# Editing a minibinder against a Halomonas HigA family antidote

Target, an addiction module HigA family antidote from Halomonas: MIHTNRKPSTIGEILTHEFLEPLDFSQIQLAEKMDVPPQLVNEICRGRRAVTEDIAIMLGRVFGNTPQFWLNLQQMSDLWEATHDAKR

Starting minibinder, 71 residues: MPETLEEFLKSLQGLDYEEIMKEAEEFFKEFGFSLESPWVQEILRKAKNPEQLKAIIERWYRLMEAFEKAQ

A model of the two together, with the target as the first chain:
């Protein structure tokens, strides 16, 4: 039986659990590599700041993937919120 | 992305570590990672045997599958 109580993944949760934790990166260390204030990274991880094109480019540079990956995650997160806001 | 997680995992049956690593690199490349990505290299390096490598791929497959279906 594979049924689980699974909440939707946000871009902040993906960044935290799939990118930062496996590399043992702190939010401060990521901010240093991106050349941005740590508050910006914290807000992204908490879902309080959207990933823009500029941020997606910085993330892609740090993690070695395309900026489009991050923009796609943001678009999917936005769509999820728009279709599930009544569920909250 | 492969047609199903079960079909993808079945394709890894009988492969050794290096063969599964190649499949993992192709899998992550589909999501826009380069083969030289330090993140890909570090996450895959945490896998020390074929079972751990398959577990990493399975977790990412499920993550991306769930994200696509949350539209």
């Amino acid at each position: 039986m594979i049924h689980t109580n699974r909440k939707p993944s946000t871009i902040g949760e993906i960044l935290t659990h799939e990118f930062l934790e496996p590399l043992d990166f702190s939010q401060i260390q990521l901010a240093e590599k991106m050349d941005v204030p740590p508050q910006l990274v914290n807000e992204i991880c908490r879902g309080r700041r959207a990933v823009t094109e500029d941020i997606a480019i910085m993330l892609g540079r740090v993690f070695g993937n395309t900026p489009q990956f991050w923009l796609n995650l943001q678009q999917m997160s936005d769509l999820w919120e728009a279709t599930h806001d009544a569920k909250r | 992305m492969p047609e199903t997680l079960e079909e993808f995992l079945k394709s890894l049956q009988g492969l050794d570590y290096e063969e599964i690593m190649k499949e993992a690199e192709e899998f992550f490349k589909e999501f826009g990672f380069s083969l030289e990505s330090p993140w890909v290299q570090e996450i895959l390096r945490k896998a020390k045997n074929p079972e751990q490598l398959k577990a990493i791929i399975e977790r990412w497959y499920r993550l991306m599958e769930a994200f696509e279906k949350a539209q």

The site on the target combined two stretches of chain. One supplied Ile14, His17, Glu18 and Phe19 on a helix, followed by Pro22 and Leu23 in a loop. The other ran from helical Phe63 through a loop of Gly64, Asn65 and Thr66 to a helix bearing Phe69, Asn72, Leu73, Met76 and Leu79. Ile2 completed this largely hydrophobic surface.

All structures and outcomes described here were predicted by a structural model, and none was verified by experiment. Each design was compared with the parent sequence, meaning the best one found up to that point.

## 1. R59Y

Replacing Arg59 in the binder's fourth helix with tyrosine was predicted to be harmful. Neither this design nor the starting sequence could be placed reliably on the target, so no contact explained the result.

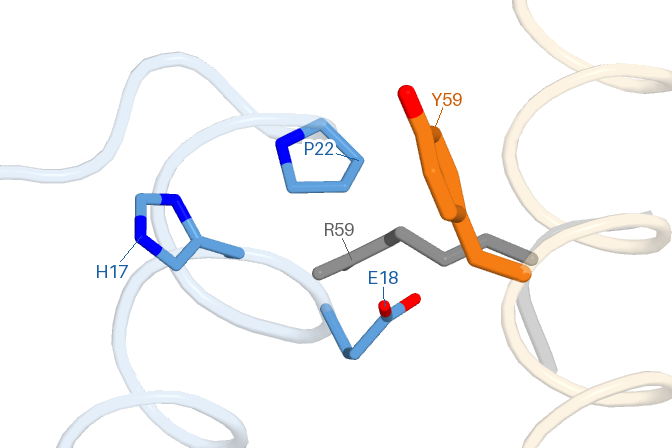
R59Y near target His17, Glu18 and Pro22, with the old binder laid onto the new pose, the old side chain gray, the new one orange and target residues blue. Each close-up shows one of several predicted models, with close polar atoms joined by dashes; the text follows the consensus of the predictions, so the two can differ.

## 2. A70Y

A70Y, near the end of the fourth helix, left the ranking about where it was. The tyrosine found no lasting partner on the target, so its large ring apparently added nothing, and the edit was not kept.

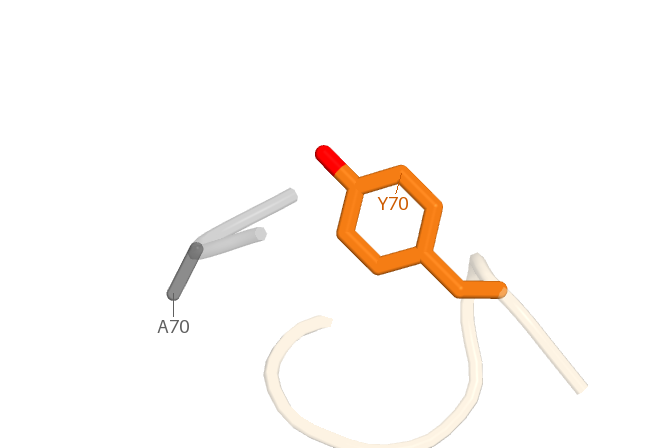
A70Y, with the old binder laid onto the new pose and no target residue close enough to draw.

## 3. F33Y, R59H and E68P

The loop edit F33Y, together with R59H and E68P in the fourth helix, ranked lower. The binding pose remained uncertain. Proline generally disrupts helices because it lacks a backbone amide hydrogen, but its effect could not be separated from those of the other edits.

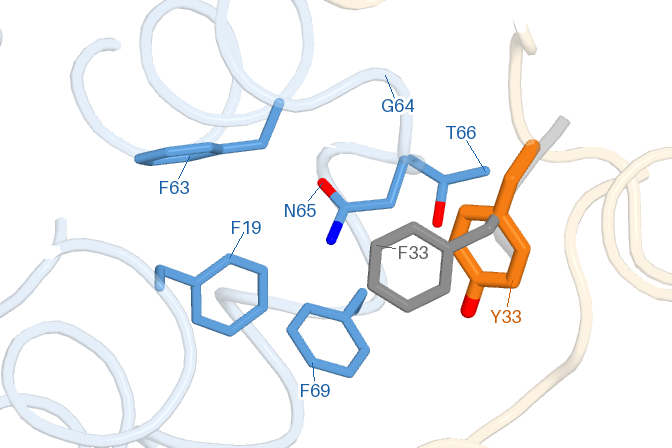
F33Y beside target Phe19, Phe63, Gly64, Asn65, Thr66 and Phe69.

## 4. I43R, R59T and A70I

Predicted affinity fell with I43R in the third helix and R59T and A70I in the fourth. The design put a charge at a hydrophobic position and removed one elsewhere, but without a dependable pose the cause stayed open.

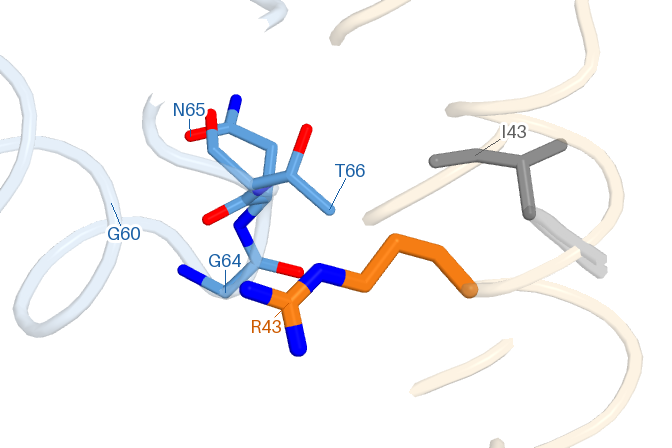
I43R near target Gly60, Gly64, Asn65 and Thr66, with the old binder laid onto the new pose.

## 5. G32F, F33L and P38E

The loop edits G32F and F33L, combined with P38E in the third helix, were computed to be unfavorable. Glycine and proline often shape turns and helix starts, so replacing both may have disturbed the local backbone. No reliable contacts were available to test that idea.

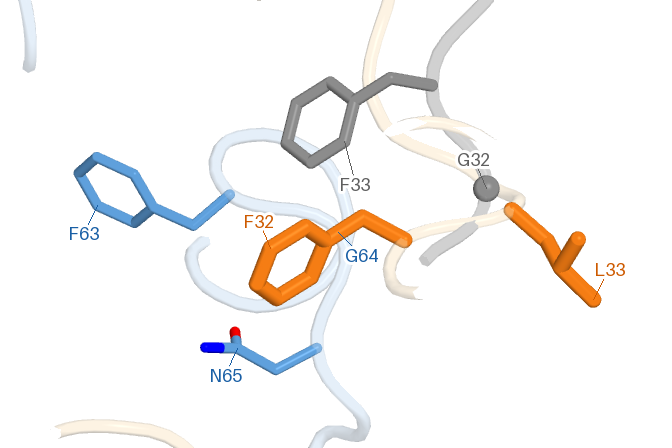
F33L and G32F near target Phe63, Gly64 and Asn65, with the old binder laid onto the new pose.

## 6. F31N

F31N, in the second helix, was predicted to be harmless but brought no gain. The small, polar asparagine made no consistent contact with the target. The starting design remained the parent sequence.

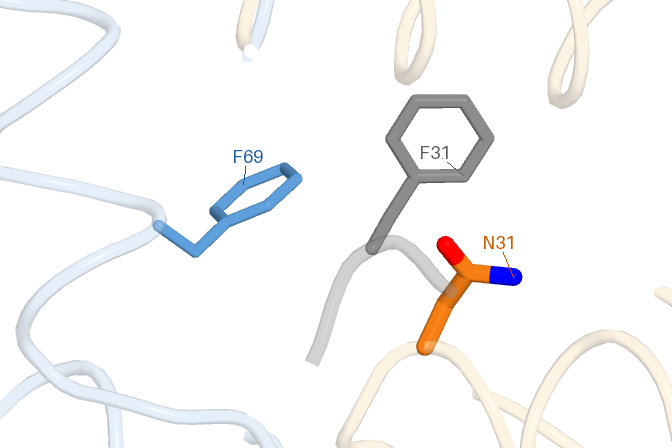
F31N and target Phe69.

## 7. I43L

With I43L in the third helix, predicted affinity rose. The binder now took a defined pose, although Leu43 itself only grazed target Pro22 and Leu23. Such light contact hardly explained the gain. Leucine branches farther from the backbone than isoleucine and generally suits helices better, so it may have helped this helix settle against the target loop. This design became the parent sequence.

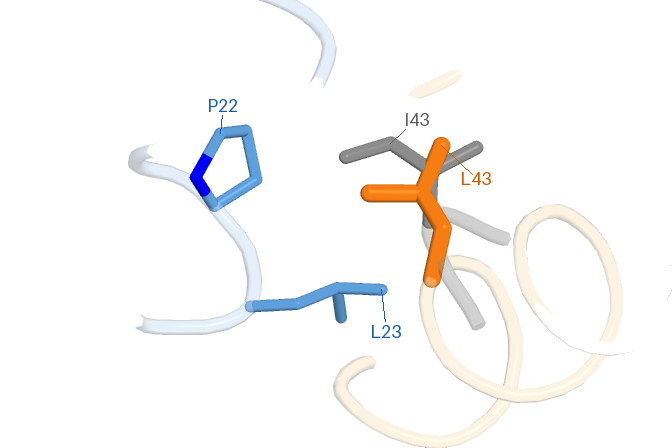
I43L beside target Pro22 and Leu23.

## 8. S37N and R59Q

Pairing S37N, in the loop before the third helix, with R59Q ranked far lower. In the parent sequence, binder Ser37 hydrogen-bonded to the backbone of target Phe63 and rested against Gly64, while binder Arg59 formed a salt bridge with target Glu18.

The edited binder had no reliable pose. Glutamine cannot supply the charge for a salt bridge, and asparagine may have been too long to reproduce the serine's bond. Either or both could have caused the loss.

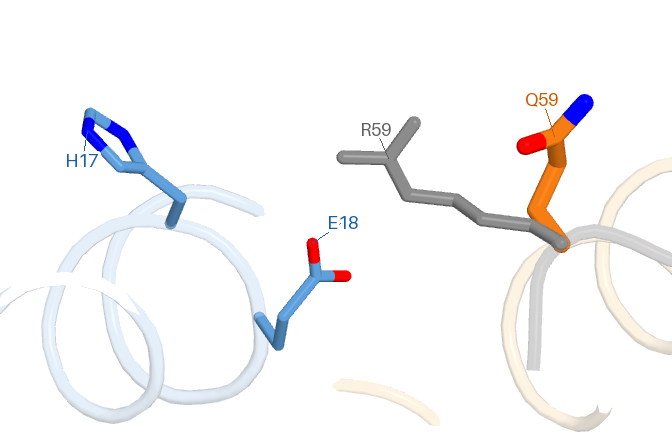
R59Q near target His17 and Glu18, with the variant laid onto the parent's pose.

## 9. F33M and R59E

F33M with R59E was computed to be strongly unfavorable. Binder Phe33 had lain against target Phe19 and Asn65, and after the edits the binder could no longer be placed with confidence. A glutamate at position 59 would be expected to repel target Glu18, while methionine replaced a rigid ring with a flexible chain. Their shares of the loss were not separable.

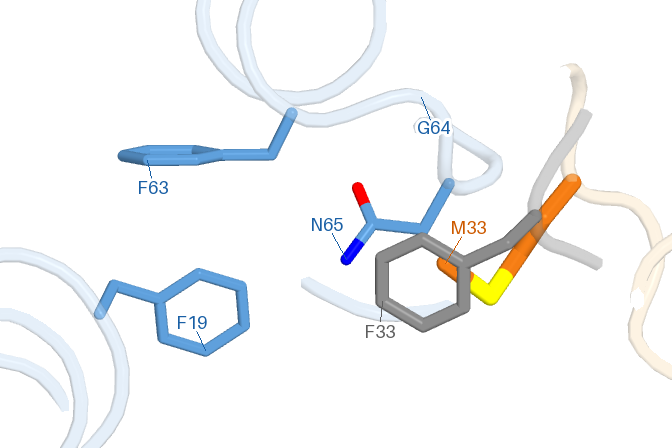
F33M among target Phe19, Phe63, Gly64 and Asn65.

## 10. W39Y and Q71L

Predicted affinity held about level with W39Y in the third helix and Q71L at the binder's C terminus. Trp39 had hydrogen-bonded to the backbone of target Phe19 and nestled among Phe19, Leu23 and Phe63. Tyr39 kept those neighbors, added target Glu18 and moved its hydrogen bond to that residue's backbone.

Leu71 reached target Met76 and Leu79, where the glutamine had made no stable contact, but binder Trp60 lost its contact with target Glu18. Gains and losses may have canceled, and neither edit was carried forward.

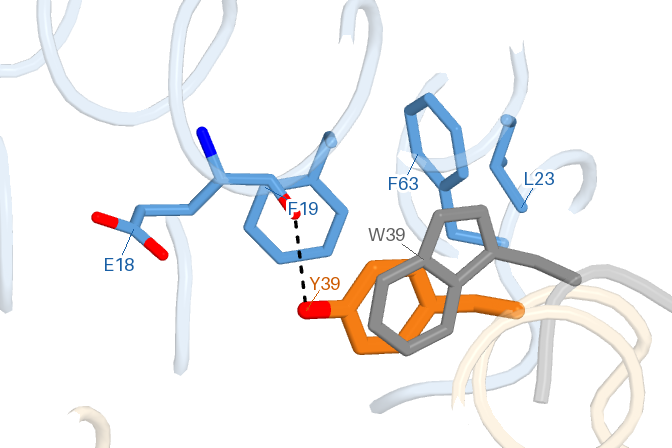
W39Y among target Glu18, Phe19, Leu23 and Phe63.

## 11. F27L, N49T and L63I

The combination of F27L in the second helix, N49T in a loop and L63I in the fourth helix was predicted to be helpful. Positions 27 and 49 had no persistent target contact before or after. Leu63 had touched target Ile14 and Glu18, whereas Ile63 kept only Glu18. Elsewhere, binder Phe67 gained contact with target Phe69, and binder Ser37 stopped resting on target Gly64.

The pattern suggested a small adjustment in how the binder sat, though no single edit could be credited. All three entered the parent sequence.

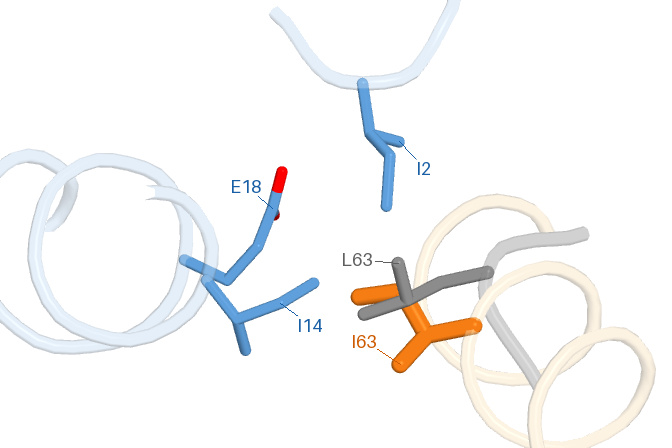
L63I near target Ile2, Ile14 and Glu18.

## 12. F67L and A70K

F67L and A70K, both in the fourth helix, ranked about level with the parent sequence. Phe67 had covered target Phe69, Asn72, Leu73 and Met76, and Leu67 retained all but Asn72. Ala70 had sat against target Met76, which Lys70 only brushed. The somewhat thinner packing carried no clear net cost, and the pair was not adopted.

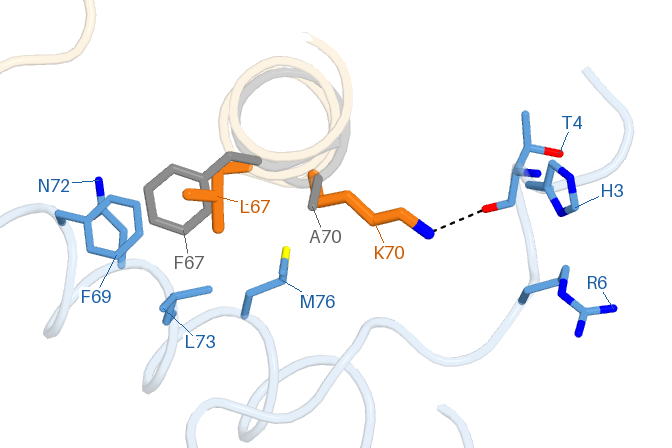
F67L and A70K with nearby target residues, including Phe69, Asn72, Leu73 and Met76.

## 13. S34Y, S37F and E42F

The loop edits S34Y and S37F, with E42F in the third helix, made predicted affinity fall sharply. Binder Ser34 had shared a backbone-to-backbone hydrogen bond with target Gly64, Ser37 had bonded to the backbone of target Phe63, and Glu42 had leaned on target Leu23.

No dependable pose survived. Phenylalanine lacks the serine hydroxyl, and three added rings may have crowded a region where the chains approached closely. The blame could not be narrowed to one edit.

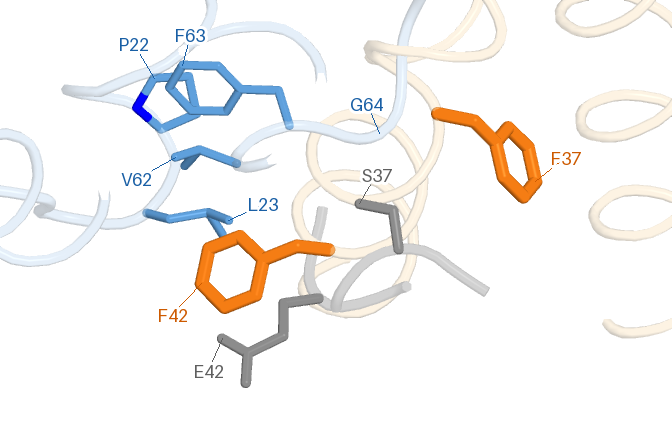
S37F and E42F near target Pro22, Leu23, Val62, Phe63 and Gly64, with the variant laid onto the parent's pose.

## 14. F67L

On its own, F67L was computed to be favorable, and it joined the parent sequence. Leu67 met the same target residues as the phenylalanine had: Phe69, Asn72, Leu73 and Met76. The contacts therefore did not explain the gain, although a smaller hydrophobic side chain may have fitted this helix face more easily.

Design 12 differed from this one only by A70K, which implied that the lysine had offset the benefit, perhaps because it suited target Met76 less well than alanine.

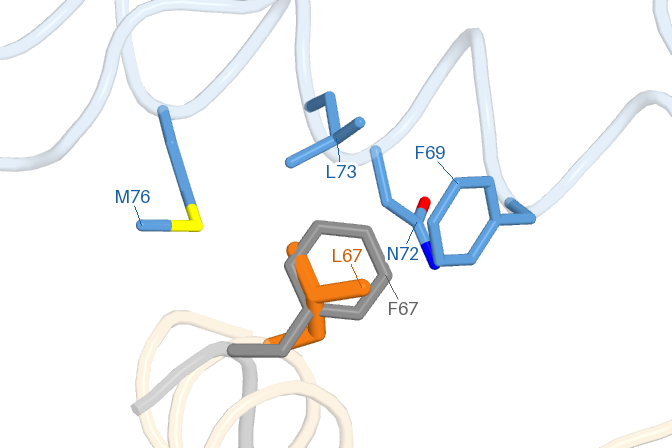
F67L against target Phe69, Asn72, Leu73 and Met76.

## 15. E42V, L43F and K46Y

Three edits in the third helix, E42V, L43F and K46Y, were predicted to be very harmful. Binder Glu42 had contacted target Leu23, Lys46 had lain across Pro22 and Leu23, and Leu43 had lightly touched the same pair. Afterward the pose was uncertain.

Glutamate and lysine can pack through their flexible carbon chains while leaving their charges in water. A branched valine and two rigid rings may have fitted this target loop poorly, despite being more hydrophobic overall.

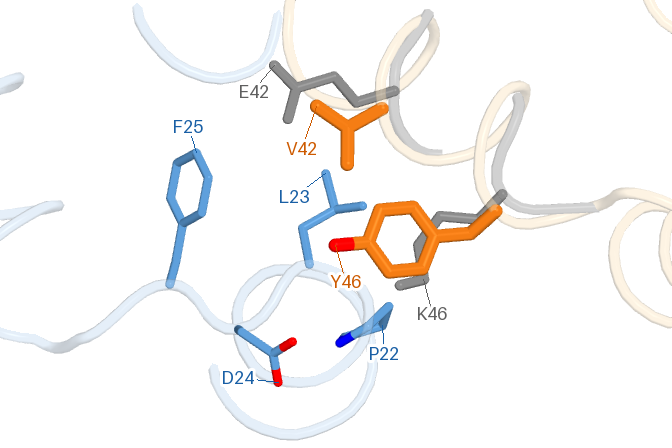
K46Y and E42V near target Pro22, Leu23, Asp24 and Phe25, with the variant laid onto the parent's pose.

## 16. L5V

L5V, in the first helix, made no appreciable difference to predicted affinity. Neither side chain engaged the target steadily. Binder Leu67 lost its contact with target Asn72, apparently at little cost, and the parent sequence stayed as it was.

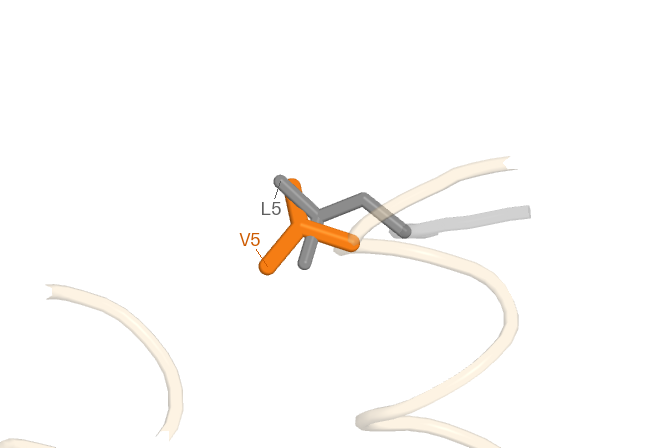
L5V, with no target residue close enough to draw.

## 17. F33Q

The single loop edit F33Q ranked far lower. Phe33 had packed against target Phe19 and Asn65, and with glutamine the binder lost its defined pose. This design isolated position 33 and suggested that its ring was a hydrophobic anchor that a polar amide could not replace. Designs with tyrosine, leucine or methionine there had also ranked lower, though always alongside other edits.

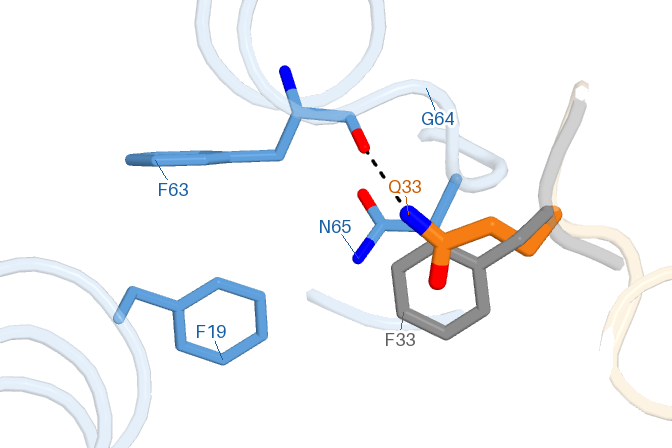
F33Q among target Phe19, Phe63, Gly64 and Asn65.

## 18. L5V and F31L

When L5V was combined with F31L in the second helix, predicted affinity rose. Val5 still made no steady contact. Leu31 lightly touched target Phe69, whereas Phe31 had had no regular target partner, and binder Met64 lost its contact with Phe69.

Since L5V alone had been neutral, F31L probably supplied the gain, by itself or in concert with Val5. The faint new contact explained little, and repacking within the binder was one possibility. Both edits were kept.

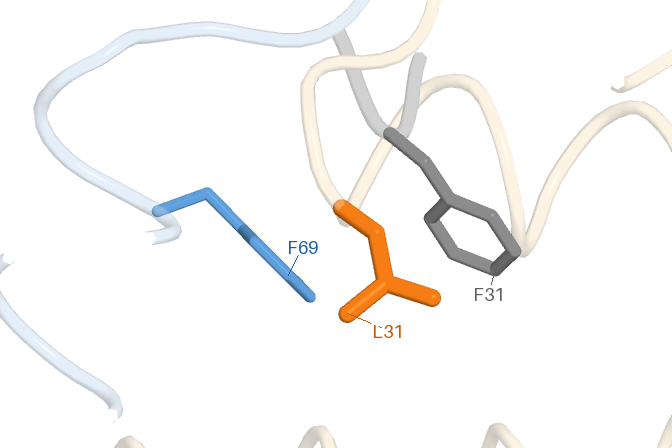
F31L and target Phe69.

## The resulting binder

Design 18 was the best overall. It carried L5V, F27L, F31L, I43L, N49T, L63I and F67L, ranked far higher than the starting design and had a confidently predicted interface.

Final sequence: MPETVEEFLKSLQGLDYEEIMKEAEELFKELGFSLESPWVQELLRKAKTPEQLKAIIERWYRIMEALEKAQ

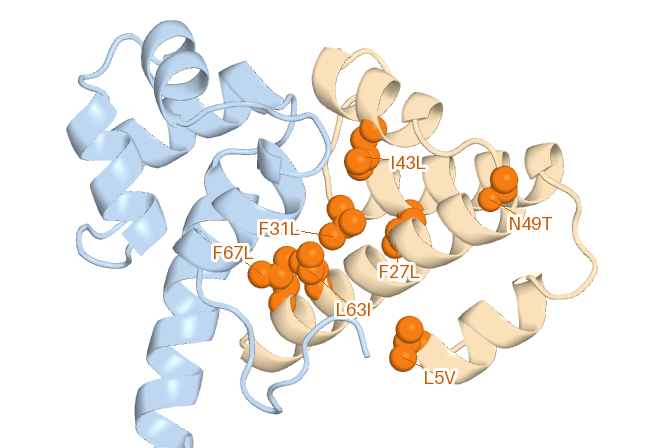
The whole final complex, with the target pale blue, the binder pale orange and the side chains that differ from the start shown as orange spheres.

## What the target wanted from a binder

Around target Phe19, the predictions favored aromatic side chains. Binder Phe33 lay against Phe19 and Asn65 and had the clearest support from a single edit. Trp39 packed among target Phe19, Leu23 and Phe63 while bonding to the Phe19 backbone, a role that tyrosine approximated in one paired design. Binder Trp60, which was never edited, spanned target Glu18, Phe19 and Phe69.

The favored polar contacts came from small residues at binder positions 34 and 37, where serines bonded to the target backbone at Gly64 and Phe63, and from Arg59 opposite target Glu18. Every design that replaced this arginine ranked lower, although only R59Y tested it alone.

Elsewhere the predictions preferred aliphatic packing. Binder Leu43 and the flexible Glu42 and Lys46 covered target Pro22 and Leu23. Binder Ile63 met target Glu18 and Phe69, Leu67 met Phe69, Asn72 and Leu73, and the small Ala66 and Ala70 rested on Met76.

The predictions disfavored a polar replacement for Phe33, loss of the positive charge at position 59, clusters of new rings facing either target loop and, less directly, lysine at position 70. The computed gains came mostly from conservative changes in hydrophobic size and shape that left the anchoring residues in place.